User: The target is a TfoX/Sxy family protein from Gammaproteobacteria.

Target sequence: MKLRDMKGLGPKTEQQLMAIGIQSPEDLKRIGAVPVFLQLQRTRGTAVSLNFLYALVGAIENKSWQEIAKTEKSRLIQELEGYKEFANHNQDGDSHFTW

Starting antibody Fv: VH: QVQLVQSGAEVKKPGSSVKVSCKASGGTSDFYLIIWVRQAPGQGLEWMGRILVLTDTTNYAQKFQGRVTITADKSTTTAYMELSSLRSEDTAVYYCARVELLSPTEIRLDWGQGTLVTVSS VL: DIQMTQSPSTLSASVGDRVTITCRASQSVSSYLAWYQQKPGKAPKLLIYKASTLYSGVPSRFSGSGSGTEFTLTISSLQPDDFATYYCQQIYRSPPTFGQGTKLEIK

Structure prediction before any mutation:
Amino acid sequence: MKLRDMKGLGPKTEQQLMAIGIQSPEDLKRIGAVPVFLQLQRTRGTAVSLNFLYALVGAIENKSWQEIAKTEKSRLIQELEGYKEFANHNQDGDSHFTW
Amino acid sequence: QVQLVQSGAEVKKPGSSVKVSCKASGGTSDFYLIIWVRQAPGQGLEWMGRILVLTDTTNYAQKFQGRVTITADKSTTTAYMELSSLRSEDTAVYYCARVELLSPTEIRLDWGQGTLVTVSS
Amino acid sequence: DIQMTQSPSTLSASVGDRVTITCRASQSVSSYLAWYQQKPGKAPKLLIYKASTLYSGVPSRFSGSGSGTEFTLTISSLQPDDFATYYCQQIYRSPPTFGQGTKLEIK
């Protein structure tokens, strides 16, 4: 099974994922949608929309991105904010929760 | 699990530099920290610095500022710590560790095996 | 830098004992404190982070408590595998400094 064969993904999304080292559905599931989404945002130079995050989650869960947006948005935003906060706290050295 | 394998022990003269490598094996992403901690013989742990791989951002303990450089090569999943202007006080085991955020509240921390650097005339 | 001071420096105990190690910070670190175990010739192992969160795979006889400037690590019933050196580390502000260590020895 290829990345492009996952629900809601296609050849263009597969190319984007492979460019950052995500080679298979197994890689995407192992790393998780939120870390992958953040990695895409950092490397592409333009904002990647939240719809793309919902699509990655939908691919993993075999659901449409519209369904994910309706039922999981609040949880995913919380998760995204947690990952961003970790990055900010460990980027500047002046913030809490730094290793 | 992620395994961190460090480069081998080194013997160095005062005034020289050392570069220790830390290679991750096992599937990894760019969303983690690599930290460097050293331990002089019979002494405690001393934090040296870190790199946030996602943003390529470093922070160093003030004691090492100007002498330490931490880098990461994403293509080889290898981090490096270089310490210059070595002195006998720099004799220590140098550890790398990887801190990954698994969820907003949960982390994973993996250590390298340590690299002994001996600085003697 | 935030200074971390452990007490005692050395502790002698027997298997089965309840053991408490204390860590004091020179200023508040909220609950951002980690505890490590280290055996000779080995890398440290994380036991506890954020003062009281037990790290995955760590036996439940280990527990942590405290906030602000005073923290404790407790081993409820000491096992032979627990003789080691223990370090606290504040993870509140950079640089995330370690305590000087507590060596737990067999009596």
């Amino acid at each position: 099974m290829k990345l492009r064969d996952m629900k809601g993904l296609g050849p263009k999304t597969e190319q984007q994922l492979m460019a950052i080292g995500i080679q298979s559905p197994e890689d995407l599931k192992r790393i998780g949608a939120v870390p992958v989404f953040l990695q895409l945002q950092r490397t592409r130079g333009t904002a990647v929309s939240l719809n793309f995050l919902y699509a990655l989650v939908g691919a993993i869960e075999n659901k449409s991105w519209q369904e994910i947006a309706k039922t999981e948005k609040s949880r995913l935003i919380q998760e995204l904010e947690g990952y961003k906060e970790f990055a900010n706290h460990n980027q500047d050295g002046d913030s809490h929760f730094t290793w | 699990q992620v395994q961190l394998v460090q480069s081998g022990a080194e013997v160095k003269k005062p005034g020289s530099s050392v570069k220790v490598s830390c290679k991750a094996s096992g599937g990894t992403s760019d969303f983690y920290l690599i930290i460097w901690v050293r331990q002089a013989p019979g002494q405690g742990l001393e934090w040296m610095g870190r790199i946030l791989v996602l943003t390529d951002t470093t922070n160093y303990a003030q004691k090492f500022q100007g002498r330490v450089t931490i880098t990461a090569d994403k293509s080889t999943t290898t981090a490096y710590m270089e310490l210059s202007s070595l002195r006998s006080e720099d004799t220590a085991v140098y550890y790398c560790a990887r801190v990954e955020l698994l969820s907003p509240t949960e982390i994973r921390l993996d250590w390298g095996q340590g690299t002994l650097v001996t600085v003697s005339s | 830098d935030i200074q971390m001071t452990q007490s005692p420096s050395t502790l002698s105990a027997s298997v089965g004992d309840r053991v408490t190690i204390t860590c004091r910070a020179s200023q508040s670190v909220s609950s951002y404190l980690a505890w490590y175990q280290q055996k000779p010739g080995k890398a440290p192992k994380l036991l506890i982070y954020k003062a009281s969160t037990l790290y995955s795979g760590v036996p439940s006889r280990f527990s942590g408590s405290g906030s602000g400037t005073e923290f404790t690590l407790t081993i409820s019933s000491l096992q032979p595998d627990d003789f080691a050196t223990y370090y606290c580390q504040q993870i509140y502000r950079s640089p995330p400094t370690f305590g000087q260590g507590t060596k737990l020895e067999i009596k």

Reply: Every structure here is computed rather than measured, as is every verdict on whether binding rises, falls or holds.

User: Numbering each chain sequentially, does VH p.Asn59Arg with VH p.Leu102Ile improve binding?

Reply: No, predicted binding worsens. VH Asn59 only grazes target Asn90 to Gly93, while the VH Leu102 backbone hydrogen-bonds to target Tyr83. The variant has no reliable pose, leaving the cause unclear.

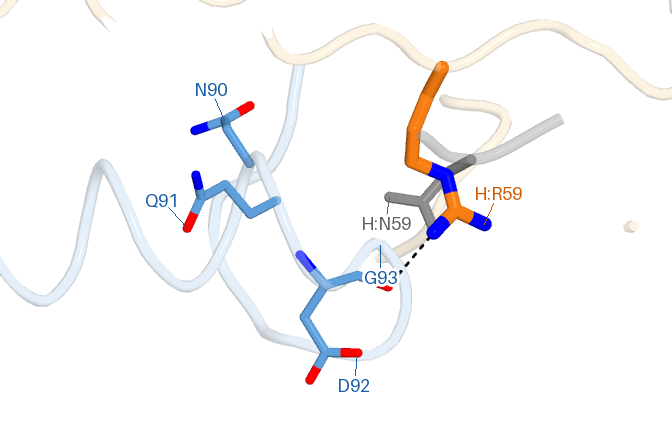
VH p.Asn59Arg near target Asn90 to Gly93, with the old side chain gray, the new orange and the target blue. In every panel, a dashed line is a polar contact in that particular model; the description keeps to bonds found in a majority of the models.

User: Would you expect VH p.Ile35Thr with VL p.Arg93Ala to destabilise the complex?

Reply: Yes, it is likely destabilised. VH Ile35 brushes target Trp99, and VL Arg93 brushes target Ser95 and Thr98. These light contacts explain little, and the new pose is uncertain.

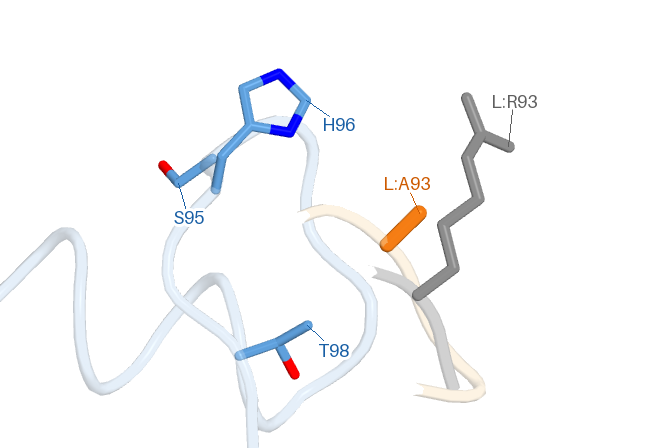
VL p.Arg93Ala near target Ser95, His96 and Thr98.

User: Are VH p.Leu54Tyr, p.Thr55Tyr and p.Thr105Asn together harmful or helpful?

Reply: Helpful, the predictions suggest, so this becomes the working design. In CDR-H2, Leu54 rested on target Arg42, which Thr55 hardly reached. Now VH Tyr54 meets target Ile31, Pro35 and Gln39, hydrogen-bonding to the last. VH Tyr55 lies against target Gln39 and Arg42 and bonds to the Pro35 backbone. Tyrosine's ring and hydroxyl plausibly suit this partly polar helical surface. VH position 105 makes no lasting contact either way.

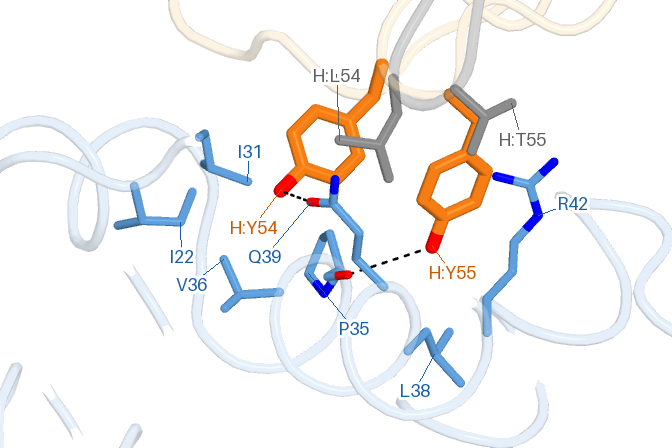
VH p.Leu54Tyr and p.Thr55Tyr near target Pro35, Gln39 and Arg42, with the old binder overlaid on the new pose.

User: Tell me whether VH p.Tyr55Leu with VH p.Leu101Ser affects binding.

Reply: It seems to: predicted binding weakens sharply. No dependable pose emerges, but leucine lacks Tyr55's hydroxyl, and serine is probably too small and polar to replace Leu101 against target Tyr83 and Phe86.

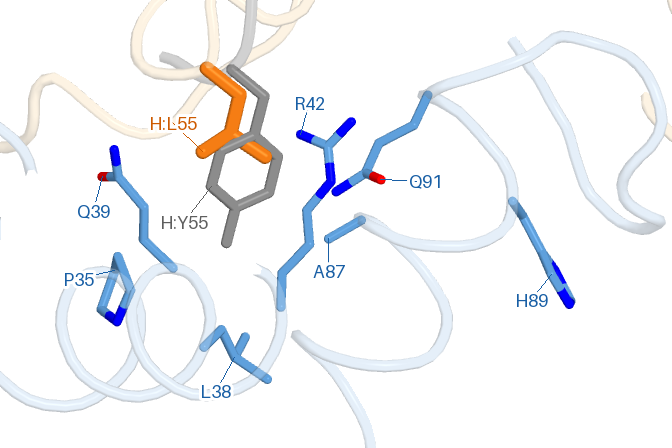
VH p.Tyr55Leu near target Pro35, Gln39 and Arg42.

User: Does VH p.Leu33Ile with VL p.Arg93Phe improve binding?

Reply: No, it's predicted to be roughly neutral, and the working design stays. Isoleucine keeps leucine's hydrophobic contact with target Phe86, while VL Phe93, like the arginine, only skims the target's tail.

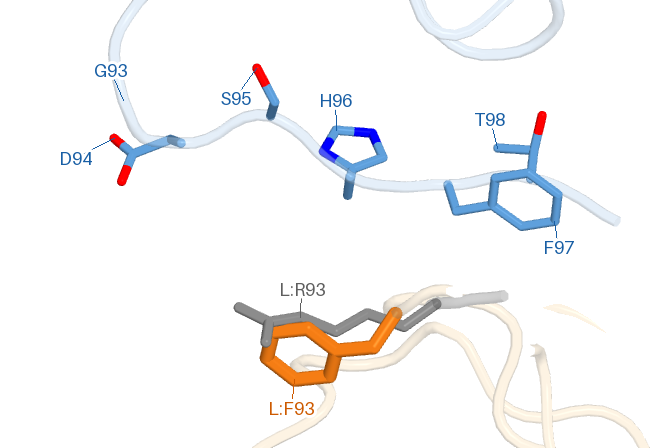
VL p.Arg93Phe near target Gly93 to Thr98.

User: Would you expect VH p.Ile35Met, VH p.Val99Trp and VL p.Ile91Asn to destabilise the complex?

Reply: Yes, it is likely destabilised severely. All three original side chains touch target Trp99. Extra bulk and a polar amide may spoil that hydrophobic pocket, though no trustworthy pose shows how.

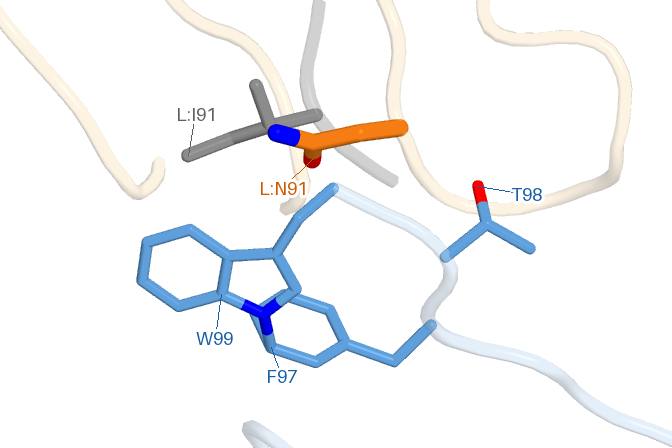
VL p.Ile91Asn near target Phe97, Thr98 and Trp99.

User: Is VH p.Leu101Glu with VH p.Pro104Arg harmful or helpful?

Reply: Harmful, by prediction. In CDR-H3, Arg104 trades proline's contacts with target Gln78 and Glu79 for Gly82 and a salt bridge to Glu85. VH Glu101 keeps target Phe86 but loses Tyr83, and VL Tyr32 loses target Glu85. Placing charge against an aromatic patch may cost more than the bridge returns.

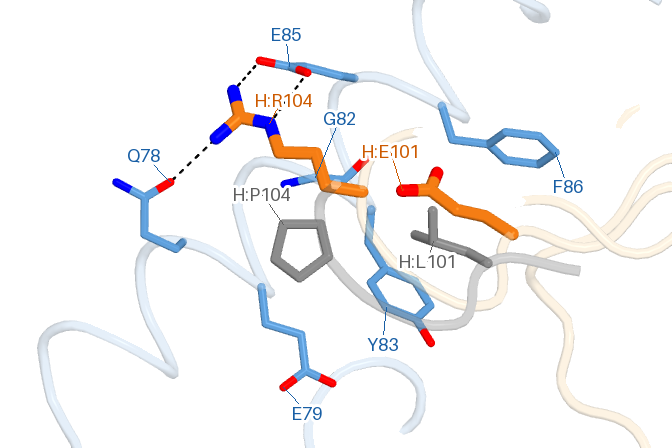
VH p.Pro104Arg and p.Leu101Glu near target Glu79, Tyr83, Glu85 and Phe86.

User: Tell me whether VH p.Leu33His with VH p.Leu52Phe affects binding.

Reply: It seems to: predicted binding improves greatly, making this the working design. VH His33 keeps leucine's contact with target Phe86 and adds a hydrogen bond to its backbone. VH Phe52 covers both target Phe86 and Ala87, where leucine reached only Ala87. Both rings plausibly fit this helix end better, though their contributions can't be separated.

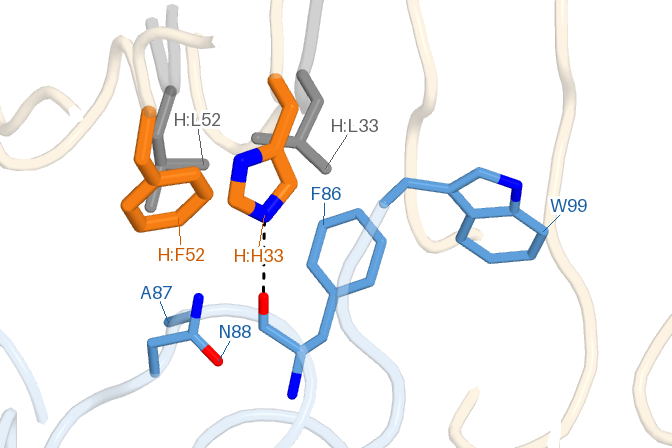
VH p.Leu33His and p.Leu52Phe near target Phe86 and Ala87.

User: Do VH p.His33Leu, VH p.Thr57Trp and VL p.Arg93Gln improve binding?

Reply: No, predicted binding is much worse. VH Leu33 touches target Phe86, Asn90 and Trp99, but its side chain cannot make histidine's hydrogen bond, which may matter. VH Trp57 settles against target Gln91, VL position 93 stays peripheral, and VH Tyr54 and Tyr55 lose target Pro35 and Arg42, respectively.

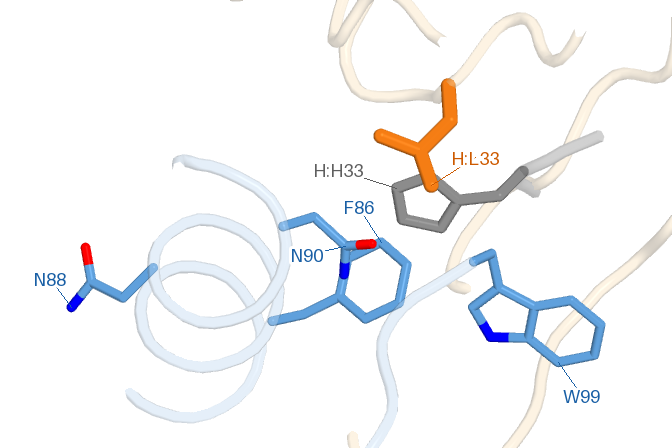
VH p.His33Leu near target Phe86, Asn90 and Trp99.

User: Would you expect VH p.Ile34Ser with VL p.Gln89Met to destabilise the complex?

Reply: No, it is likely stabilised, and both substitutions join the working design. VL Gln89 scarcely reached target Trp99, whereas flexible, nonpolar methionine nestles against the indole. VH position 34 has no stable target contact before or after, but could act indirectly: neighbouring His33 now touches target Trp99 too.

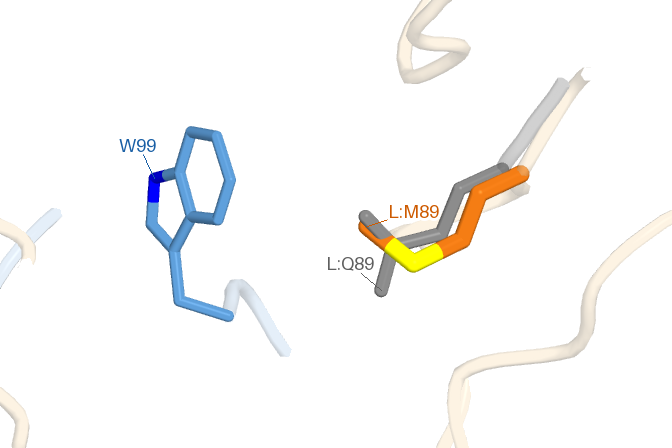
VL p.Gln89Met beside target Trp99.

User: Are VH p.Phe31Ile, VL p.Tyr92Ile and VL p.Arg93Lys together harmful or helpful?

Reply: Harmful, according to the modelling. VH Ile31 keeps target Pro35 and Tyr83 but loses Phe86 and Ala87. VL Ile92 loses target His96, and VL Lys93 lacks arginine's bond to the target Ser95 backbone. Isoleucine seems to cover less than either ring.

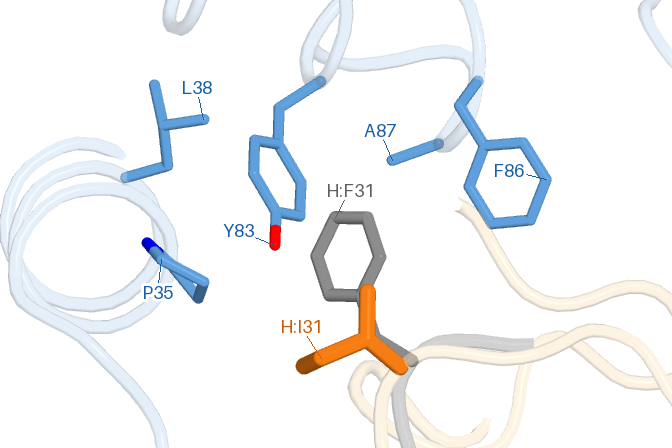
VH p.Phe31Ile near target Pro35, Tyr83, Phe86 and Ala87.

User: Tell me whether VH p.Tyr55Pro, VL p.Ser94Asp and VL p.Pro96Asp affect binding.

Reply: They seem to: predicted binding weakens drastically, and the pose changes. VH Pro55 meets target Ile77 instead of Arg42, Ala87 and His89. Both VL positions leave target Phe97, perhaps because carboxylates suit its ring poorly. VL Asp94 bonds to target Thr71, Lys73 and Ser74, while Asp96 finds no steady partner.

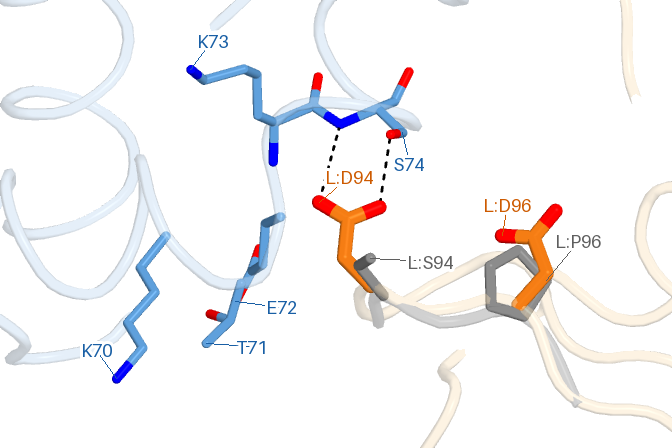
VL p.Ser94Asp and p.Pro96Asp with target Lys70 to Ser74, the old binder overlaid on the new pose.

User: Does VH p.His33Leu with VH p.Val99Ala improve binding?

Reply: No, predicted binding falls steeply. Both original residues touch target Phe86 and Trp99. The new pose is unreliable, but losing histidine's hydrogen bond and valine's bulk could loosen this core.

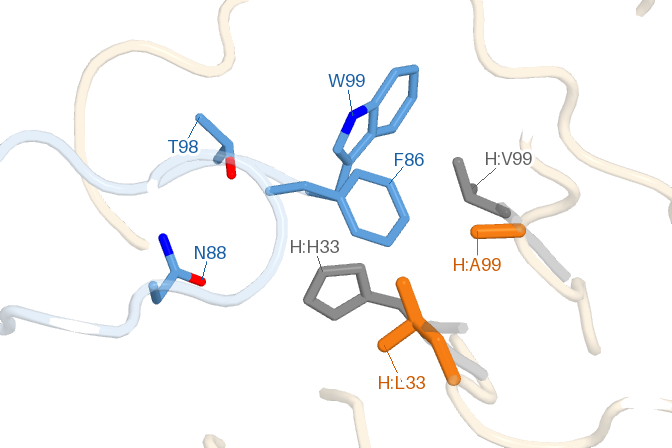
VH p.His33Leu and p.Val99Ala, overlaid on the earlier pose near target Phe86 and Trp99.

User: Would you expect VH p.Leu101Trp with VL p.Tyr32Ser to destabilise the complex?

Reply: Yes, it is likely destabilised badly, with no convincing pose. Tryptophan may crowd target Tyr83 and Phe86, and serine is probably too short to keep VL Tyr32's hydrogen bonds to target Glu85 and His96.

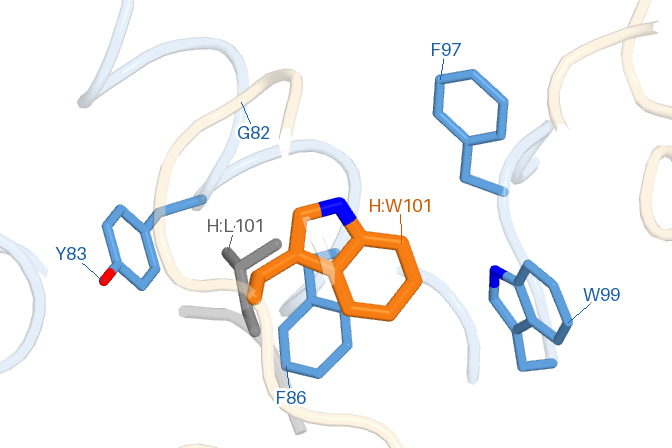
VH p.Leu101Trp near target Tyr83 and Phe86.

User: Is VH p.Phe31Asp with VH p.Tyr55Gly harmful or helpful?

Reply: Very harmful, the predictions indicate. No pose is credible, but aspartate would put charge into Phe31's hydrophobic site, and glycine removes the ring lying against target Arg42, Ala87 and His89.

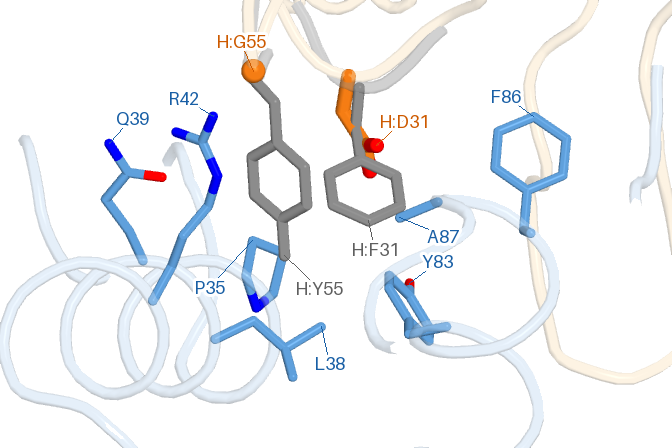
VH p.Phe31Asp and p.Tyr55Gly, overlaid on the earlier pose near target Pro35, Arg42, Tyr83 and Phe86.

User: Which design is best overall, and what does this target want?

Reply: The working design, predicted to bind far better than the start, carries VH p.Leu33His, p.Ile34Ser, p.Leu52Phe, p.Leu54Tyr, p.Thr55Tyr and p.Thr105Asn, plus VL p.Gln89Met.

Final sequence: VH: QVQLVQSGAEVKKPGSSVKVSCKASGGTSDFYHSIWVRQAPGQGLEWMGRIFVYYDTTNYAQKFQGRVTITADKSTTTAYMELSSLRSEDTAVYYCARVELLSPNEIRLDWGQGTLVTVSS VL: DIQMTQSPSTLSASVGDRVTITCRASQSVSSYLAWYQQKPGKAPKLLIYKASTLYSGVPSRFSGSGSGTEFTLTISSLQPDDFATYYCMQIYRSPPTFGQGTKLEIK

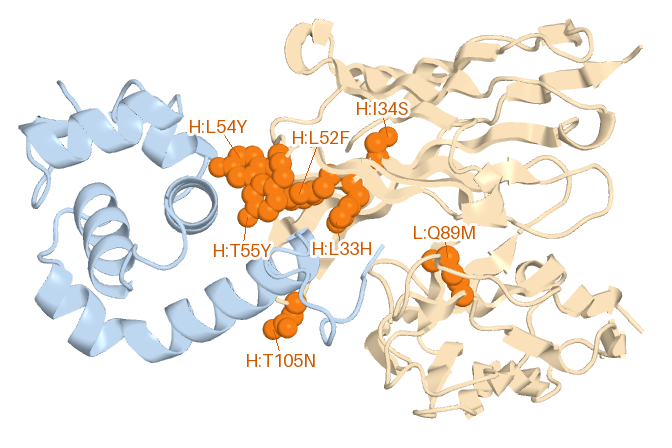
The final complex, target pale blue and binder pale orange, with substituted side chains as orange spheres.

Substitutions came in groups, so single-position preferences are inferences. Around target Tyr83, Phe86 and Ala87, the predictions favor rings at VH 31 and 52, leucine at VH 101, and a hydrogen-bonding histidine at VH 33. Along the target's Pro35 to Arg42 helix, they favor tyrosines at VH 54 and 55.

Target Trp99 suits moderately sized nonpolar side chains: VH Ile35 and Val99, and VL Met89 and Ile91. VL Tyr32 and Tyr92 hold target His96, while VL Ser94 and Pro96 flank target Phe97.

The predictions argue against placing charge beside these aromatic patches, stripping away contacting rings, or forcing tryptophan into VH 99 or 101.